# Fitting a nanobody to a bacterial CENP-V/GFA domain

The site on this bacterial CENP-V/GFA domain-containing protein posed a problem of mixed chemistry. Much of it was loop, where nonpolar proline and leucine side chains lay among serines and exposed backbone groups, with methionines on nearby strands. A binder had to cover the greasy parts without stranding polar groups that would otherwise hydrogen-bond to water. Nothing here was measured: every structure and every effect on binding was predicted.

Target sequence: MKLEGGCYCGNVRYVAEGDPAMKAQCHCRECQYITGGSPNMFMLMPSSGFRYTKGEPKQFSRSDLDNPVTREFCPNCGTHLLTRRPGLPPVIIKIGTLDDPAQFGEPQMAIFTVDKQSFHQIPQGVPAFERLPPRA

Starting nanobody: QVQLQESGGGSVQAGGSLRLSCVASGSISSIRFTDWYRQAPGKQRELVAGIFKDGEISYGDFVKGRFTISRDNAKNTVYLQMDSLKPEDTAVYYCAAFVVTSSGRGTFYWGHGTQVTVSS

The predicted pose of the binder on its target:
């Protein structure tokens, strides 16, 4: 699959090619800060198929956490494009940055529902887990 | 739909090596990635290593080059080579596979675990 996307102002653009390893919605508090209160809809895309095609993002990592994720966003409009997790090669694409968000389809699972707010929704039939899926 | 069986655990002295195997059976074409986790008594389960369907590999923070994940697609087996073992590596090691069904829903299947004990 080929994804194209970028920030709201158009200054930062990317392409991501390959099959997504996971499509999910995350309810964790950190994601809520990034999305403005909604769950984070994301795709894990192969890093080998990812490149920025226009502009450069700004990066942010919390200095107060052990092994923090790196968040990449447009320095002009603030749009969060993706997250990089240390030791995890796939990039974590924020679905709202896709030119065609319909390519996301539906989440395969909902995670970190321990932090779920009453105004969040989980689609019917989507498996939900308090954190990462527990052993059955 | 997917069954996972770990093997290769055992006891070894510090500095030694072990090779764990995870054999998958059932609807294995549905597997998107396979992980090794470990859990020591009284500790939370933590990621050791993972291998994605396309061959990309992830490692947990503590691994620092001592462990290597690999895969033999002909045998439906994912391996964890563990070198330079330390007593703190003592844990039950679990294989887990992330599966997406034909309905587009995701789930994890887990093996029963294999004990690794590293004596000083």
């Amino acid at each position: 699959m080929k994804l194209e996307g970028g920030c709201y102002c158009g200054n930062v653009r990317y392409v991501a090619e390959g099959d997504p390893a996971m499509k999910a919605q995350c309810h964790c508090r950190e994601c809520q800060y990034i999305t403005g209160g909604s769950p984070n809809m994301f795709m894990l895309m192969p890093s080998s198929g990812f490149r920025y095609t226009k502009g450069e993002p700004k990066q942010f990592s919390r200095s107060d956490l052990d092994n923090p994720v790196t968040r990449e966003f447009c320095p002009n409009c603030g749009t969060h494009l993706l997250t990089r997790r240390p030791g995890l090669p796939p990039v974590i694409i924020k679905i709202g940055t896709l030119d065609d968000p319909a390519q996301f389809g539906e989440p395969q699972m909902a995670i970190f529902t321990v932090d779920k707010q009453s105004f969040h929704q989980i689609p019917q039939g989507v498996p939900a887990f308090e954190r990462l899926p527990p052993r059955a | 739909q997917v069954q996972l069986q770990e093997s290769g655990g055992g006891s070894v002295q510090a500095g030694g090596s072990l090779r764990l195997s995870c054999v998958a059976s059932g609807s294995i074409s549905s597997i998107r990635f396979t992980d090794w986790y470990r859990q020591a008594p009284g500790k939370q389960r933590e990621l050791v290593a993972g291998i994605f369907k396309d061959g990309e590999i992830s490692y947990g923070d503590f691994v620092k080059g001592r462990f290597t994940i690999s895969r033999d697609n002909a045998k439906n087996t994912v391996y964890l080579q563990m070198d330079s073992l330390k007593p703190e590596d003592t844990a039950v090691y679990y294989c887990a596979a992330f599966v997406v069904t034909s309905s587009g829903r995701g789930t994890f299947y887990w093996g029963h675990g294999t004990q690794v004990t590293v004596s000083s």

Numbering runs sequentially along each chain, not by an antibody scheme. The nanobody initially met the target through all three binding loops (CDR1, CDR2 and CDR3) and parts of its framework. Each mutant was made from, and compared with, the best design so far, called the reference.

## E56Y

Predicted binding by the E56Y mutant trailed that of the reference. The binder's Glu56, in CDR2, had hydrogen-bonded to target Ser47 and rested against Pro89. The mutant could not be placed reliably, so its contacts were unknown. A bulky, neutral tyrosine probably could not reproduce the carboxylate's hydrogen bonding.

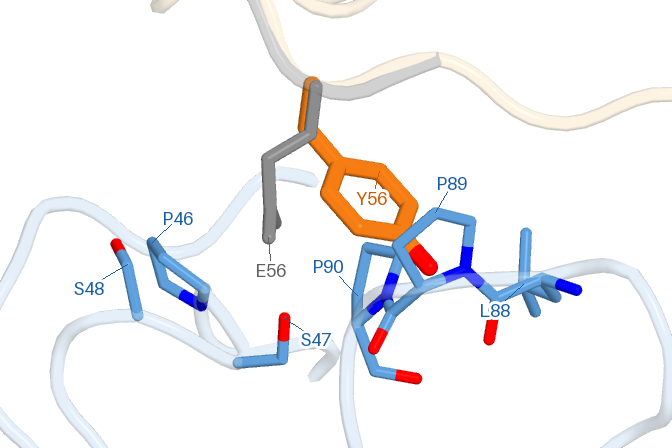
E56Y overlaid on the earlier pose near target Ser47 and Pro89, with the old side chain gray, the new one orange and target residues blue. Dashes in these pictures mark polar contacts in a single prediction; the text goes by what most predictions agree on, which may be fewer bonds.

## R32I/E56N

With R32I/E56N, the binder was expected to hold the target more loosely. Its Arg32, in CDR1, had hydrogen-bonded to the backbone of target Pro20, which an isoleucine side chain cannot do. Asparagine kept position 56 polar but was shorter and uncharged. No dependable pose emerged, and either edit could have been responsible.

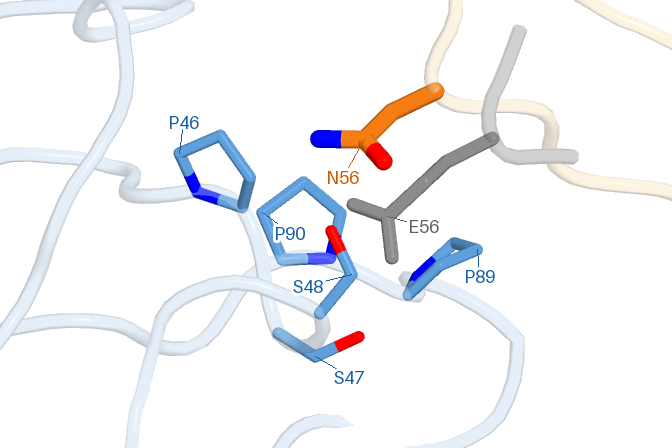
E56N beside target Pro46, Ser47, Ser48 and Pro89.

## F52V/V100G

Our model estimated that F52V/V100G diminished binding. The binder's Phe52, in CDR2, had covered target Ala21, Leu88 and Pro90, while Val100, in CDR3, had leaned on Gln108. Both edits removed nonpolar surface, a plausible cost, but the pose became uncertain and their effects could not be separated.

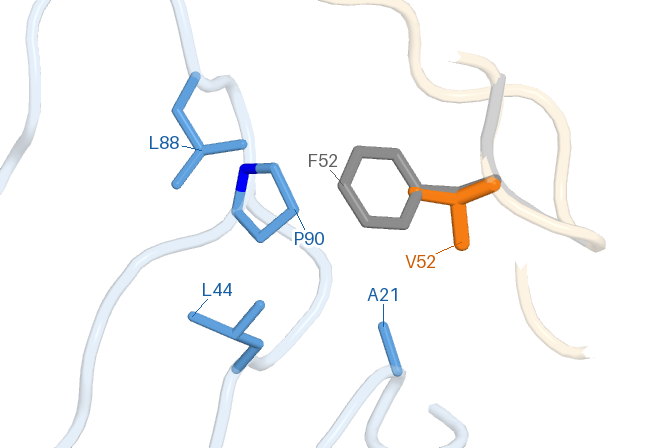
F52V overlaid on the earlier pose near target Ala21, Leu88 and Pro90.

## F98L

The predicted effect of F98L on affinity was detrimental. The binder's Phe98, in CDR3, had lain against target Met22 and Met109; with leucine, no trustworthy arrangement was found. Methionine's polarizable sulfur pairs well with aromatic rings, so this single edit suggested that hydrophobicity alone was not enough.

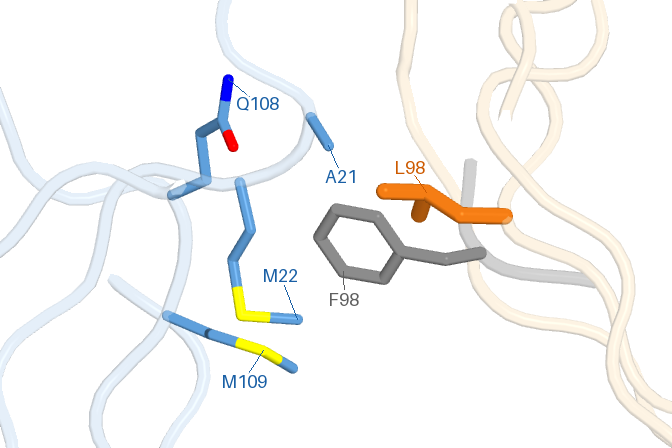
F98L overlaid on the earlier pose near target Met22 and Met109.

## E56I/Y59T

The E56I/Y59T mutant fell behind the reference in computed binding and had no well-defined pose. Isoleucine gave up the side-chain hydrogen bonding from binder position 56 to target Ser47. The binder's Tyr59, also in CDR2, had bonded to target Gly87 backbone to backbone, which threonine could in principle still do. That made E56I the likelier, though unproven, cause.

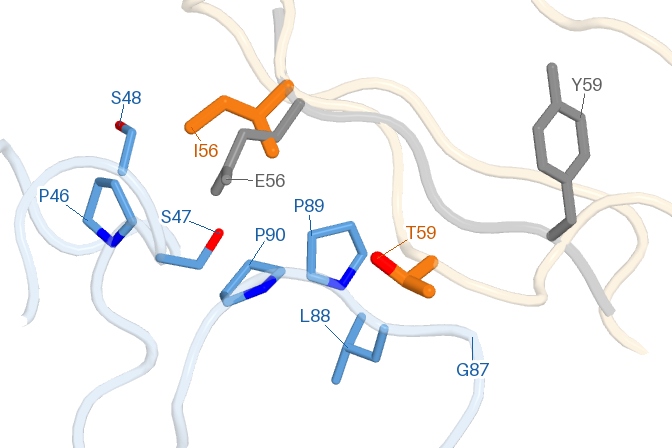
E56I/Y59T overlaid on the earlier pose near target Ser47, Gly87 and Pro89.

## D54S

Once D54S was adopted, the binder was predicted to bind more tightly, and this mutant became the reference. In CDR2, Asp54 had only grazed target Pro46, whereas Ser54 settled against it. A small, neutral side chain is probably easier to desolvate beside a proline ring than a carboxylate. Elsewhere, framework Asp61 lost its packing against target Asn67.

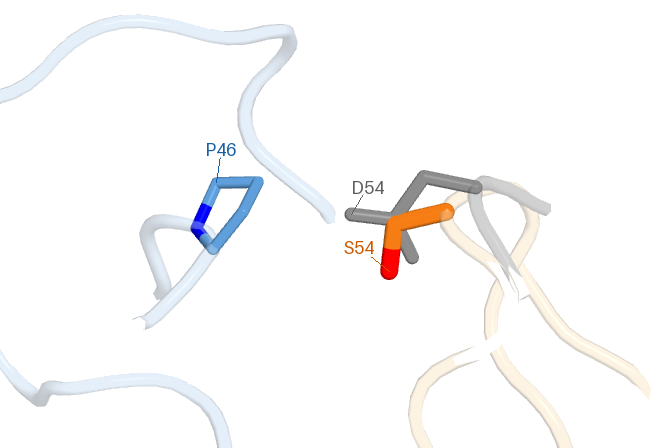
D54S beside target Pro46.

## E56T/S58M

Our model estimated that E56T/S58M sharply diminished binding. In the new reference, the binder's Glu56 lay against target Pro46 and Pro89 and hydrogen-bonded to both the side chain and backbone of Ser47. Its CDR2 neighbor Ser58 touched target Leu88. Threonine may have been too short, or methionine too large; the mutant gave no reliable pose, and neither edit was tested alone.

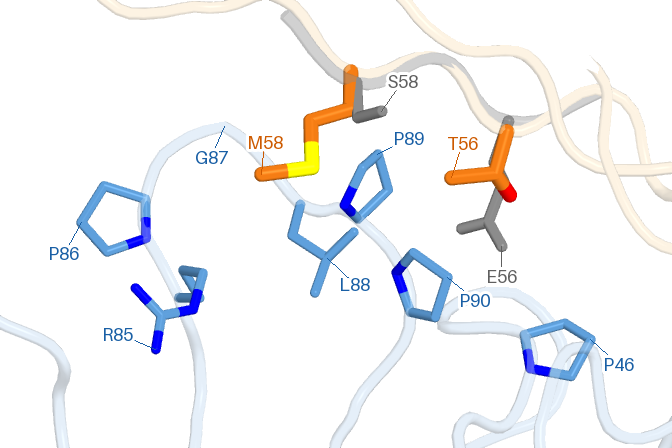
E56T/S58M overlaid on the earlier pose near target Pro46, Gly87, Leu88 and Pro89.

## E56Y/G104Q

The expected effect of E56Y/G104Q on affinity was strongly detrimental, and the binder's placement was unresolved. Tyrosine again displaced the glutamate that bonded to target Ser47. The binder's Gly104, in CDR3, had merely brushed target Gln108. Since E56Y had already been unfavorable alone, the result said little about the added glutamine.

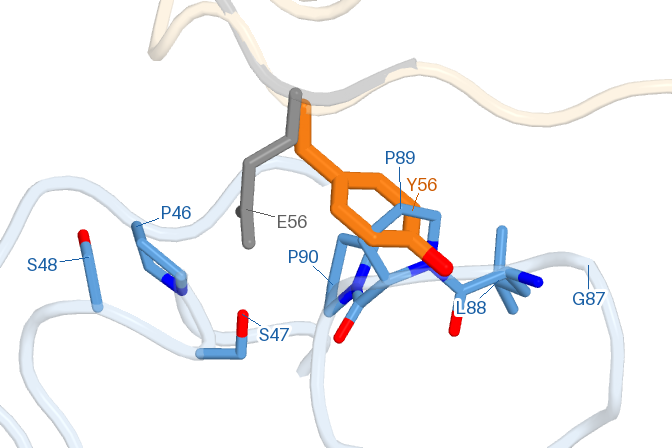
E56Y overlaid on the earlier pose near target Pro46, Ser47 and Pro89.

## F98S

Modelled binding by the F98S mutant fell far short of the reference. The binder's Phe98 had been resting on target Met109, and with serine no convincing complex formed. A small, polar side chain would presumably leave the methionine uncovered, removing even more nonpolar surface than leucine had.

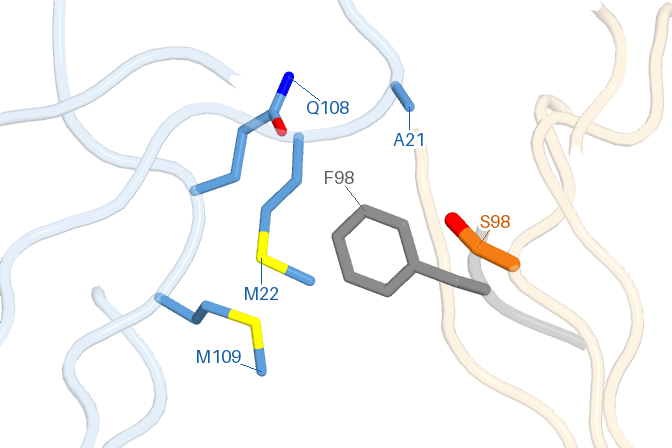
F98S overlaid on the earlier pose near target Met22 and Met109.

## F98Y/F108H

Carrying F98Y/F108H, the binder was predicted to bind far more loosely. Both CDR3 phenylalanines had contacted target Met109, and Phe108 had also reached Pro134. The replacements kept aromatic rings but added a hydroxyl and ring nitrogens, which are costly to bury without partners. That explanation remained tentative, as the pose was unreliable and the edits came together.

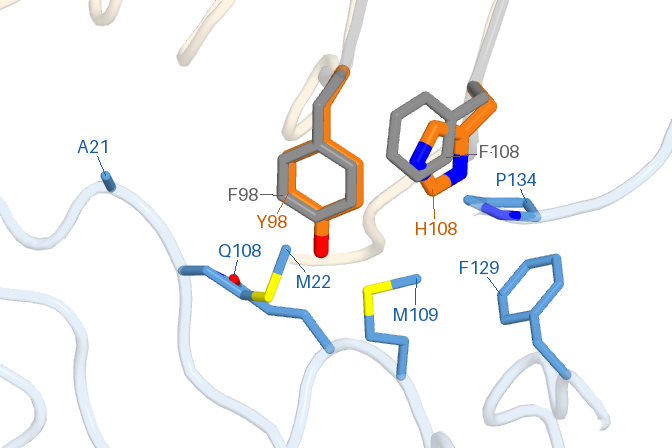
F98Y/F108H overlaid on the earlier pose near target Met22, Met109 and Pro134.

## F52L/F98L

Our model estimated a steep loss of binding for F52L/F98L and could not settle on a pose. The edits replaced flat rings with branched side chains at two patches: binder position 52 against target Ala21, Leu88 and Pro90, and position 98 against Met109. F98L had been unfavorable by itself, so the share due to F52L was unknown.

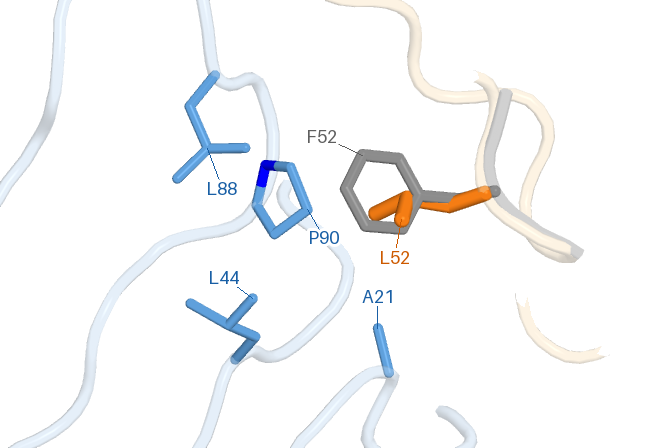
F52L overlaid on the earlier pose near target Ala21, Leu88 and Pro90.

## V99A

The computed effect of V99A on affinity was beneficial, and it joined D54S in the reference. Neither valine nor alanine at this CDR3 position made a lasting target contact, and the binder's Arg32 lost its hydrogen bond to the target Pro20 backbone. The contacts did not explain the gain, though the smaller residue may have let CDR3 sit differently.

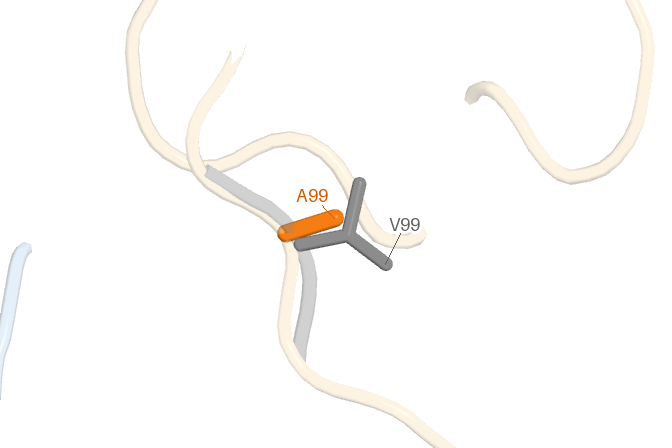
V99A, with no target residue close enough to be drawn.

## K53R/S58G

Predicted binding by the K53R/S58G mutant surpassed that of the reference, and both CDR2 edits were carried forward. Binder position 53 had no stable target contact before or after, and position 58 only skimmed target Gly87 and Pro89 as either serine or glycine.

The differences lay elsewhere. The binder's Phe52 gained contact with target Pro89, and Glu56 drew close against Ser47. Framework Tyr37 shifted from target Pro134 to Pro133, while Trp110 left Pro134. Removing the side chain at 58 may have let CDR2 seat more closely, but neither edit could be credited alone.

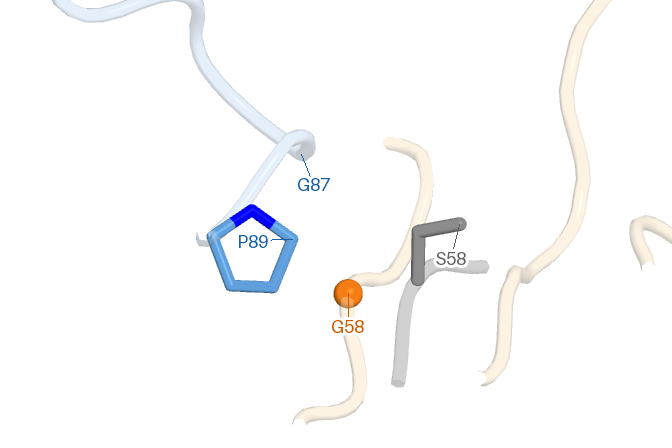
S58G beside target Gly87 and Pro89.

## E56F/F98I

With E56F/F98I in place, the binder was expected to bind much more weakly. Its Glu56 had by now been hydrogen-bonding to the target Ser47 side chain and the backbones of Ser47 and Ser48, which a phenyl ring cannot do. Isoleucine removed the ring that had lain against target Met22 and Met109. Either loss might have sufficed, and no credible pose remained.

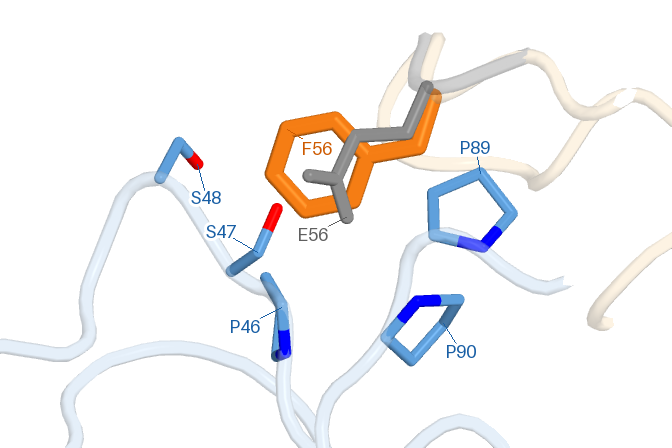
E56F overlaid on the earlier pose near target Pro46, Ser47, Ser48 and Pro89.

## F98L/G106N

Our model estimated that F98L/G106N greatly diminished binding, leaving the pose in doubt. Leucine again replaced the binder's ring at target Met22 and Met109. The binder's Gly106, in CDR3, had formed a backbone-to-backbone hydrogen bond with target Gln108. An added side chain might have disturbed that close approach, but its effect could not be separated from that of F98L.

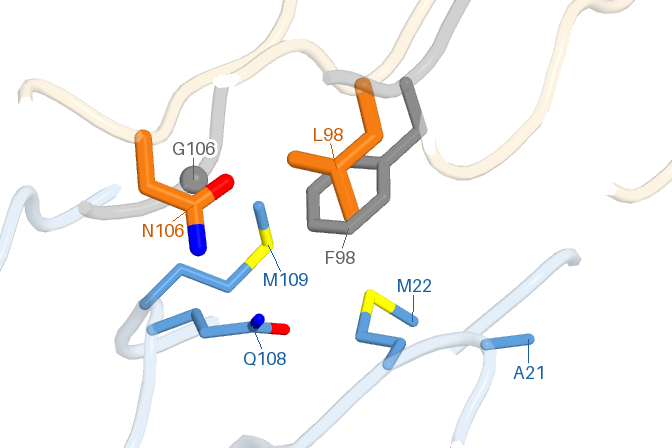
F98L/G106N beside target Met22, Gln108 and Met109.

## The resulting design

The best design was K53R/D54S/S58G/V99A. Its predicted binding was far better than that of the starting nanobody, and its interface was modelled with confidence.

Final nanobody: QVQLQESGGGSVQAGGSLRLSCVASGSISSIRFTDWYRQAPGKQRELVAGIFRSGEIGYGDFVKGRFTISRDNAKNTVYLQMDSLKPEDTAVYYCAAFAVTSSGRGTFYWGHGTQVTVSS

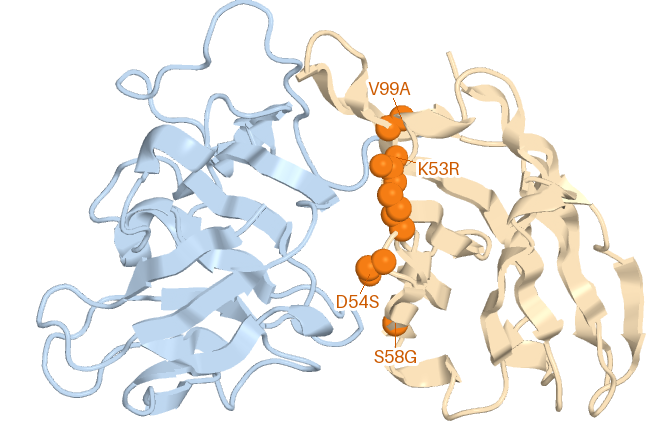
The whole final complex, with the target pale blue, the binder pale orange and side chains that differ from the start as orange spheres.

## What the predictions favored at this site

The clearest preferences were at binder positions 56 and 98. Glutamate suited 56, apparently because its carbon chain could pass target Pro46 and Pro89 while its carboxylate bonded to Ser47 and Ser48. Phenylalanine suited 98, against target Met22 and Met109. Every mutant that altered either position lost predicted affinity, although only E56Y, F98L and F98S were tested alone.

Evidence from paired edits supported, less firmly, keeping the binder's Phe52 over target Ala21, Leu88, Pro89 and Pro90, Phe108 against the methionines, Leu132 and Pro134, and Gly106 beside Gln108. The binder's Phe33, Tyr37, Arg105 and Trp110 also contacted the target but were never varied.

Predicted gains came from positions with little or no target contact: a small, neutral serine at 54 beside target Pro46, alanine at 99, and glycine at 58 together with arginine at 53. Overall, the predictions favored modest adjustments around an intact set of anchors. They argued against neutral replacements for Glu56 and against making the central phenylalanines smaller or more polar.